A minibinder for an AraC family ligand-binding domain

The target is an AraC family ligand binding domain-containing protein from Alcaligenes faecalis, and the sequence used here may be a single domain of it.

Target sequence: MPWLDASDPFPDLTDHHVLGIAARLAQHDSGLHQHPWGQILYTHSGCITVTLDQQLCLLPPGRLIWIPALLPHQAQMSEQVDYRSVYLDPTHYP

The site is mostly beta strand, with hydrophobic target residues such as Val18, Ile40, Leu64, Ile65, Trp66 and Leu88, a charged Arg63, and loops that include His17 and the stretch from Asp89 to Tyr93. The binder has 90 residues.

Starting binder: MLNSRNAQELTAEQQEALISPAGKKGAFEIELDEPVDRVTATRLGKNEFEIRFVRIENGEEIEVLRITITYDPETGTYTPTVRRRRRRRR

Predicted structure:
Amino acid sequence: MPWLDASDPFPDLTDHHVLGIAARLAQHDSGLHQHPWGQILYTHSGCITVTLDQQLCLLPPGRLIWIPALLPHQAQMSEQVDYRSVYLDPTHYP
Amino acid sequence: MLNSRNAQELTAEQQEALISPAGKKGAFEIELDEPVDRVTATRLGKNEFEIRFVRIENGEEIEVLRITITYDPETGTYTPTVRRRRRRRR
């Protein structure tokens, strides 16, 4: 599984079955959105607030969340966060 | 999230539909009971993924958590199976 730094040139994610994204983020708000990949979201440091279907989930270090494909969610980070995600794309299998 | 061109912003009507309990299945939280030094994910087959969470202690790899995800293309659902490092006691 490759890990991409969000500060690097971003490849086309449609060519990846399994992809890790690492980023150092602060005062970030993804907005309410959905995408066609399943996602595991966690941090190395800092806390993320995730909103799912009017539920609010706190992700301090030591807690992860599984977000299935096409499930709307929002991630907010008011402090500096060592963001980590693993994306799973079921559509690209030879 | 970081790739917003593949994410869909939702209309007000779509957001209202998401308040319904019918759209809530599949998301869940997992506690990592131990430090994690390495995460690897592997596509095991057309509809199967494995994510391993590993701690390195004294040069040894210890699997703390394993998530196996099976995708059903007919229903569009993911079925996670979580296996945590535990020992059975009798």
């Amino acid at each position: 599984m490759p890990w991409l730094d969000a500060s690097d040139p971003f490849p086309d994610l449609t060519d990846h079955h399994v992809l890790g994204i690492a980023a150092r983020l602060a005062q970030h708000d993804s907005g309410l959105h959905q995408h066609p990949w399943g996602q595991i979201l966690y941090t190395h440091s800092g806390c993320i607030t995730v909103t799912l279907d009017q539920q609010l989930c706190l992700l301090p270090p030591g807690r992860l969340i599984w977000i299935p494909a096409l499930l709307p969610h929002q991630a907010q980070m008011s402090e500096q966060v060592d963001y980590r995600s693993v994306y799973l794309d079921p559509t690209h299998y030879p | 999230m970081l790739n917003s061109r593949n994410a869909q912003e939702l209309t007000a009507e779509q957001q209202e539909a998401l308040i319904s309990p019918a759209g809530k299945k599949g998301a869940f939280e997992i506690e990592l009971d131990e430090p994690v030094d390495r995460v690897t994910a592997t596509r095991l087959g057309k509809n199967e993924f494995e994510i391993r969470f590993v701690r390195i202690e004294n040069g040894e790899e210890i699997e703390v958590l394993r998530i196996t995800i099976t995708y059903d293309p007919e229903t569009g659902t993911y079925t996670p199976t979580v296996r945590r490092r535990r020992r059975r006691r009798r």

All structures here are computed, and so is every verdict on whether a swap strengthens, weakens or preserves binding. Each design is made from the best so far, the incumbent, and compared with it.

1. According to the structural model, R43N greatly decreases binding. The binder's Arg43, on strand 3, lies against target His17, Pro90 and Tyr93 and hydrogen bonds to the backbone of Asp89, Pro90 and His92. Asparagine keeps only His17, and binder Lys46 also loses target Tyr93. The short amide probably cannot reach the loop carbonyls that arginine engages.

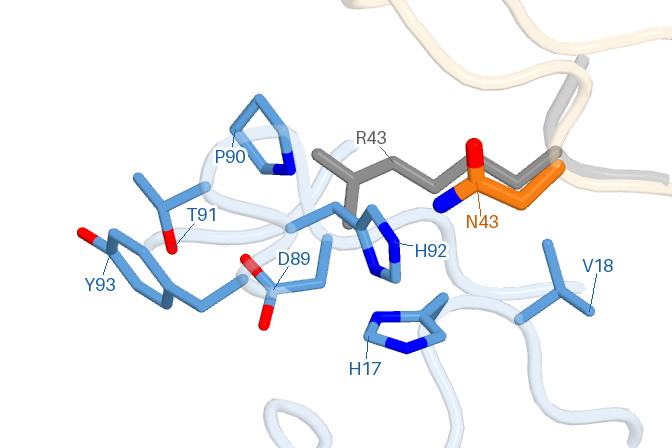
R43N near target His17 and the Asp89 to Tyr93 loop, with the old side chain gray, the new one orange and target residues blue. Only one of the repeated predictions is pictured each time, with dashes for its possible hydrogen bonds; the discussion ignores those that don't recur across predictions.

2. P80M appears to have little effect on predicted binding. The binder's Pro80, on strand 6, has no lasting contact, whereas methionine reaches target Trp66. Binder Ala27 gains target Leu52 and Ile65, while binder Ile19 loses target Gln54. The added hydrophobic contact brings no net benefit, and the starting design remains the incumbent.

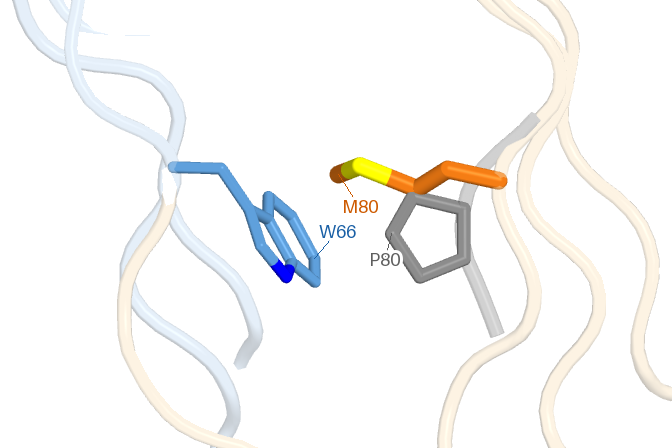
P80M beside target Trp66.

3. E29L is worth a look, because it improves predicted binding. On binder strand 2, Glu29 rests against target Cys57 and Ile65; leucine keeps both and adds Arg63. A nonpolar side chain plausibly suits this largely hydrophobic patch better than a carboxylate. The binder also repositions: its Lys24 and Lys25 gain backbone hydrogen bonds to target Asp53, while several N-terminal contacts go. This design becomes the incumbent.

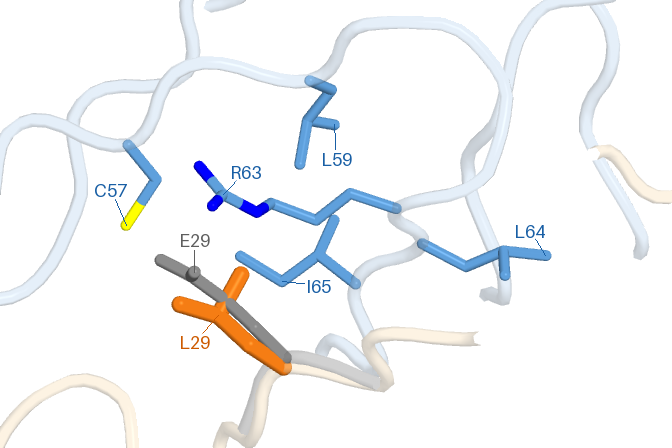
E29L among target Cys57, Leu59, Arg63, Leu64 and Ile65.

4. With E31P, the predicted affinity weakens. The binder's Glu31, on strand 2, lies along target Arg63 and forms a salt bridge with it, while proline only grazes target Gly62. The binder's hydrogen bonds to target Asp53 disappear too. Losing the charge pair is a likely cause, and proline may also distort the strand.

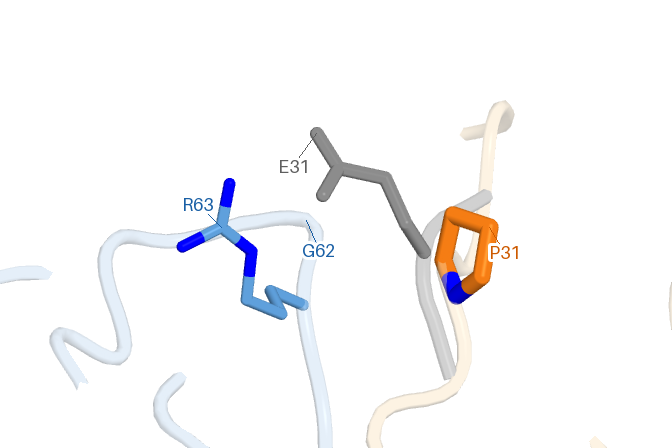
E31P beside target Gly62 and Arg63.

5. Given D37H, the binder is expected to bind about as before. Aspartate and histidine at this strand 3 position make the same backbone hydrogen bond to target His44, which presumably explains why the side chain matters little. The swap is not kept.

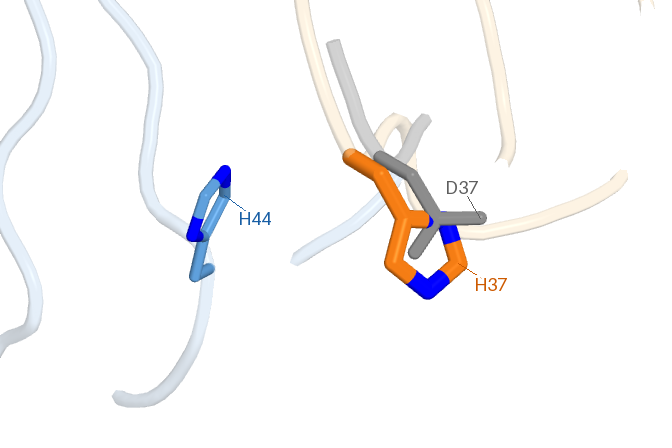
D37H beside target His44.

6. In the model, L32F+F49E decreases binding. The binder's loop residue 32 keeps its backbone bond to target Gly62 and its contact with Leu64, and as phenylalanine also reaches Tyr42 and Arg63. On binder strand 4, Phe49 covers target Val18, Leu88 and Pro90; glutamate keeps only Val18 and adds a hydrogen bond to His17. Stripping that hydrophobic cover may be the cost, but the binder also moves, and neither swap is tested alone.

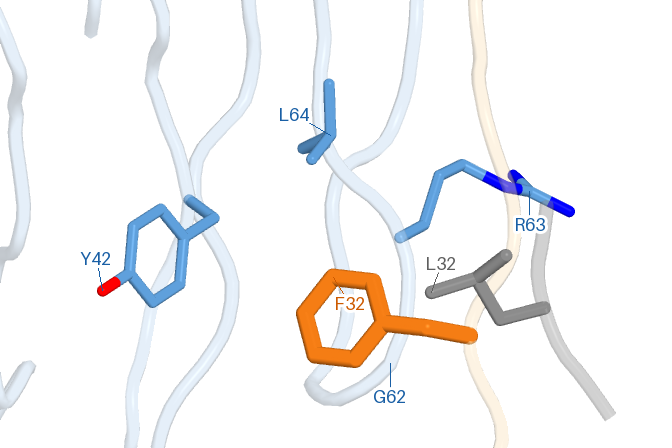
L32F among target Tyr42, Gly62, Arg63 and Leu64.

7. I30W appears to impair predicted binding. The binder's Ile30, on strand 2, pairs backbone to backbone with target Leu64 and touches its side chain. Tryptophan preserves both and reaches target Trp66, but the binder shifts and its Lys25 loses target Asp53 and Leu71. The indole may be too bulky for the incumbent's fit.

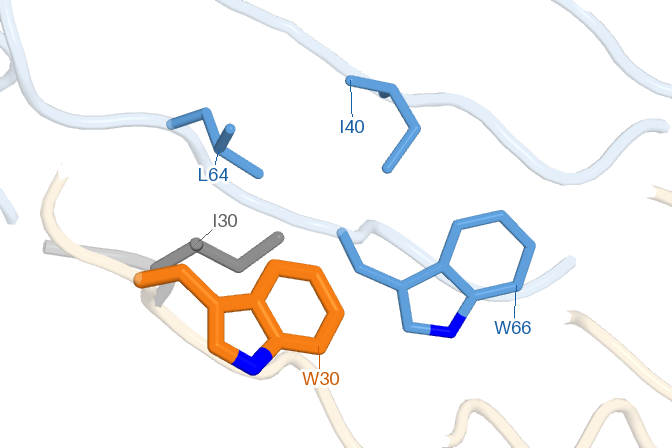
I30W with target Ile40, Leu64 and Trp66.

8. G45I is worth a look, because it impairs binding in the model. The binder's Gly45, on strand 3, only brushes target Tyr93, and isoleucine holds no stable contact. The binder settles differently, losing its hydrogen bonds to target Asp53. Local contacts explain little here; the backbone may need glycine's flexibility.

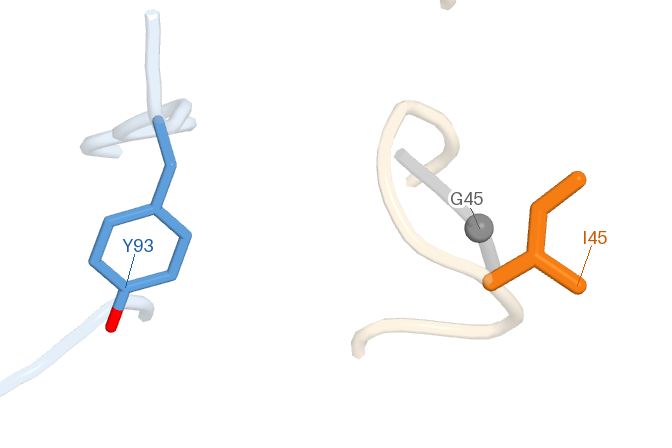
G45I near target Tyr93.

9. With L29E+L44I, the computed affinity drops. Glutamate back at binder position 29 touches the same target residues as leucine, Cys57, Arg63 and Ile65, while on strand 3 the binder's faint contact from position 44 to target Tyr93 fades. The binder moves and loses its bonds to target Asp53. This fits design 3 and suggests that the chemistry at 29 matters more than the set of neighbours, though L44I may contribute.

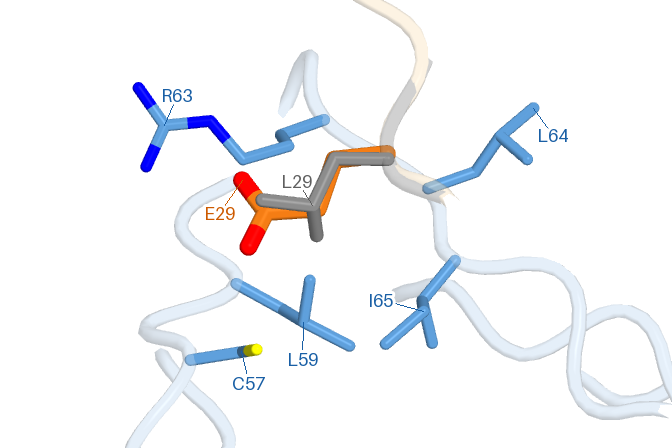
L29E among target Cys57, Leu59, Arg63, Leu64 and Ile65.

10. Given A22V+I30G, the binder is predicted to bind less readily. Its loop residue Ala22 skims target Leu52, Gln55, Cys57 and Ile65, whereas valine makes no persistent contact. Binder Gly30 retains the backbone pairing with target Leu64 but has no side chain to lay against it. Alongside design 7, this hints that position 30 prefers a medium-sized hydrophobic residue, although A22V could share the blame.

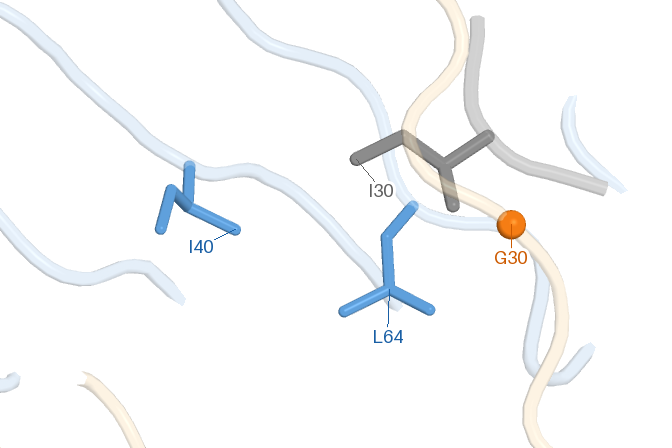
I30G with target Ile40 and Leu64.

11. According to the structural model, E31V decreases binding. Valine gives up the binder's salt bridge to target Arg63 and makes only glancing contact with it and Gly62. Since valine is comfortable in strands and nothing else changes at the interface, this points to the lost charge pair more cleanly than proline does.

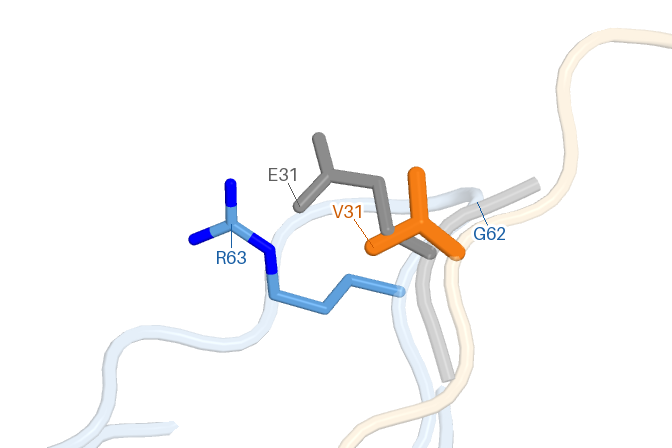
E31V beside target Gly62 and Arg63.

12. K46H appears to leave predicted binding about where it is. Lysine and histidine at this binder loop position both lean on target Tyr93, so the contact seems not to depend on lysine's charge. The incumbent keeps Lys46.

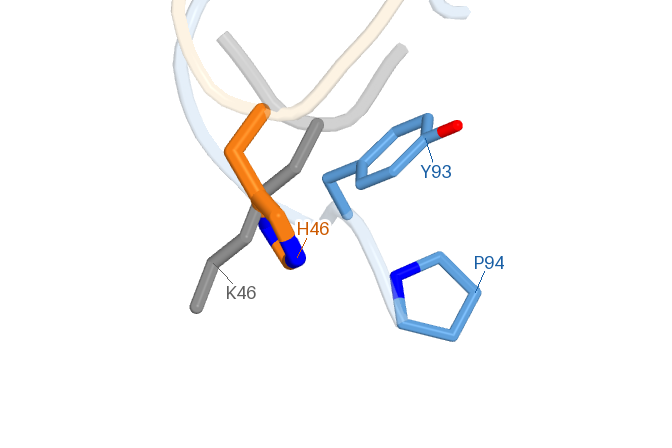
K46H with target Tyr93 and Pro94.

13. G26I is worth a look, because it weakens modelled binding. Glycine and isoleucine at this binder loop position both just skirt target Trp66 and Pro68. However, the binder repositions, and the neighbouring Lys24 and Lys25 let go of target Asp53. A branched residue may restrict the loop shape that those bonds require.

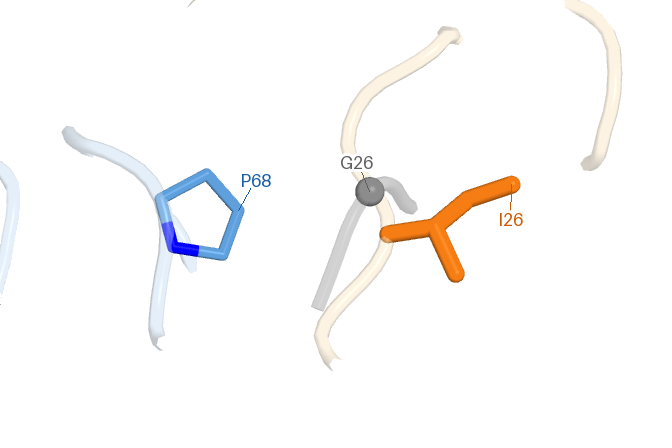
G26I near target Pro68.

14. With G45F, the expected affinity falls. Phenylalanine makes no more than glycine's marginal contact with target Tyr93, while the binder moves and its Lys25 loses target Asp53 and Leu71. Both large replacements at 45 fare worse without gaining a local contact, which suggests a conformational role for this glycine.

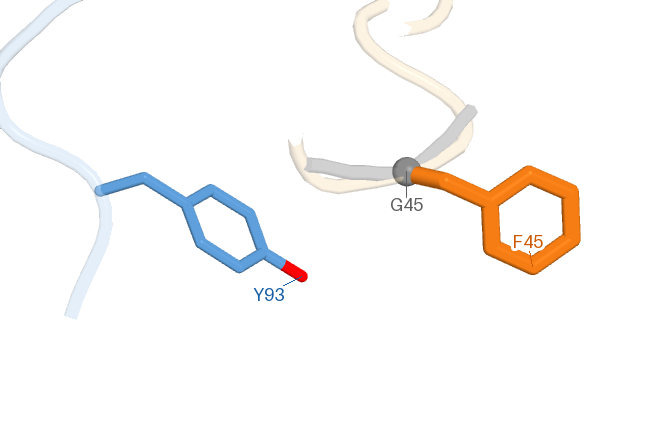
G45F near target Tyr93.

15. Given K25V+L29F, the binder is predicted to bind far less readily. Its loop residue Lys25 touches target Asp53 and Leu71 and bonds to Asp53 through its backbone; valine loses all of this. Binder Phe29 keeps leucine's partners and adds target Leu59, but the binder shifts, its Lys24 losing target Asp53 and its Val39 losing target Tyr42 and Val86. The detached loop, the larger ring or both could be responsible.

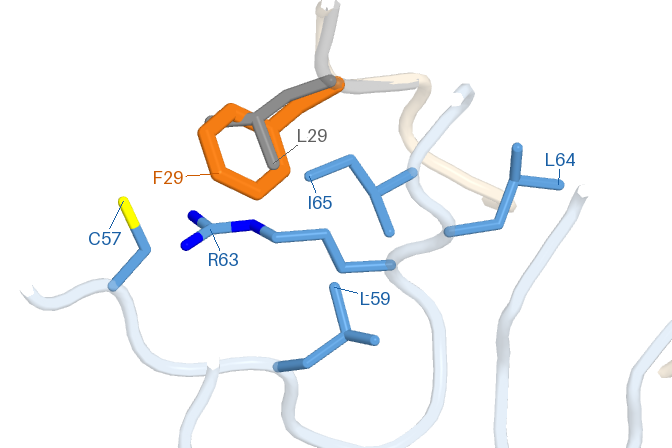
L29F among target Cys57, Leu59, Arg63, Leu64 and Ile65.

16. In the model, F49V+I51E sharply decreases binding. Both positions are on binder strand 4. Valine loses Phe49's hold on target Val18, Leu88 and Pro90, and Glu51 puts a charge against target Ile40, where isoleucine is a natural partner. Binder Arg43 also loses its bonds to the backbone of target Asp89 and Pro90. As in design 6, thinning this hydrophobic cluster looks costly, though the swaps cannot be separated.

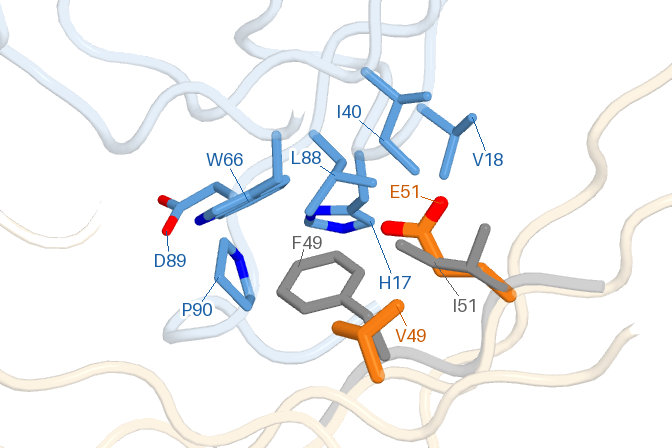
F49V+I51E with target His17, Val18, Ile40, Trp66, Leu88, Asp89 and Pro90.

17. S20R+K25N appears to improve predicted binding. On binder strand 1, Ser20 has no lasting contact, and arginine lands near target Arg63, a like-charge pairing that would not be expected to help. Binder Asn25 keeps target Leu71 and hydrogen bonds to Asp53 in place of lysine's backbone bond. Binder Gly23 gains a backbone bond to target Gln55, while binder Lys24 loses its bond to Asp53. A better-seated loop is a plausible reason, but neither swap can be credited alone. Both are carried forward.

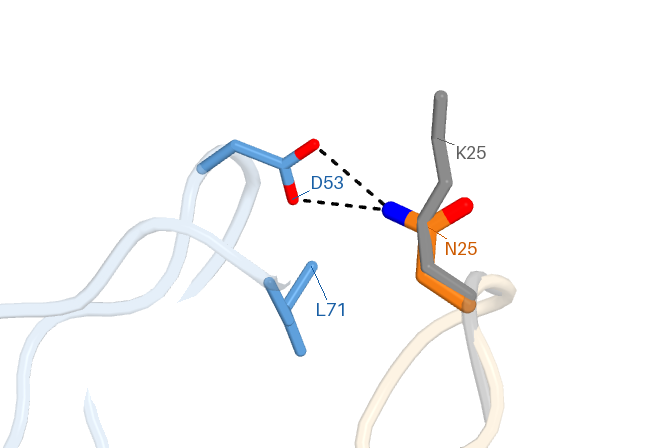
K25N with target Asp53 and Leu71.

That last design is the best overall. It carries S20R+K25N+E29L, has a confidently modelled interface and is predicted to bind far better than the start.

Final binder: MLNSRNAQELTAEQQEALIRPAGKNGAFLIELDEPVDRVTATRLGKNEFEIRFVRIENGEEIEVLRITITYDPETGTYTPTVRRRRRRRR

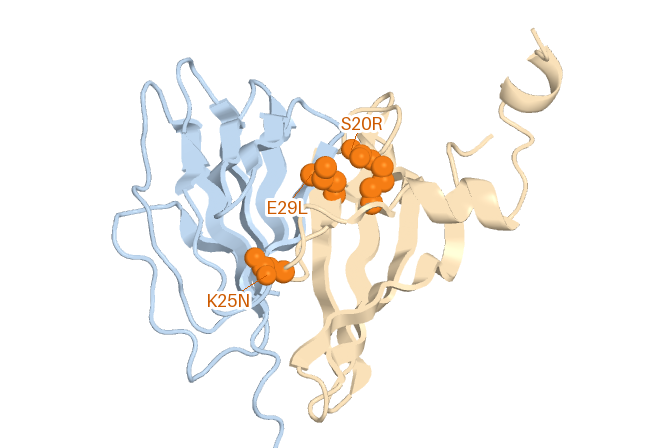
The final complex, with the target pale blue, the binder pale orange and the side chains that differ from the start as orange spheres.

The predictions favor a binder whose strand 2 and following loop pair through the backbone with target Trp66, Leu64 and Gly62, using binder Phe28, Ile30 and Leu32. Along that strand they favor leucine over glutamate at 29, facing target Cys57 and Ile65, a medium-sized hydrophobic residue at 30, and an acid at 31 for target Arg63. Beside it, they favor Arg43 reaching the backbone of the target's Asp89 to His92 loop. On evidence from paired swaps, they also favor an aromatic at binder 49 over target Val18, Leu88 and Pro90, an aliphatic residue at 51 against target Ile40, and a polar residue at 25 near target Asp53.

The swaps to avoid, by these predictions, are those that shorten binder Arg43, remove the charge at 31, crowd position 30, put acids into the strand 4 hydrophobic cluster, or replace Gly26 or Gly45 with bulky residues. Binder positions 37, 46 and 80 tolerate the swaps tried without a computed gain, and reaching more target residues does not by itself make a better design.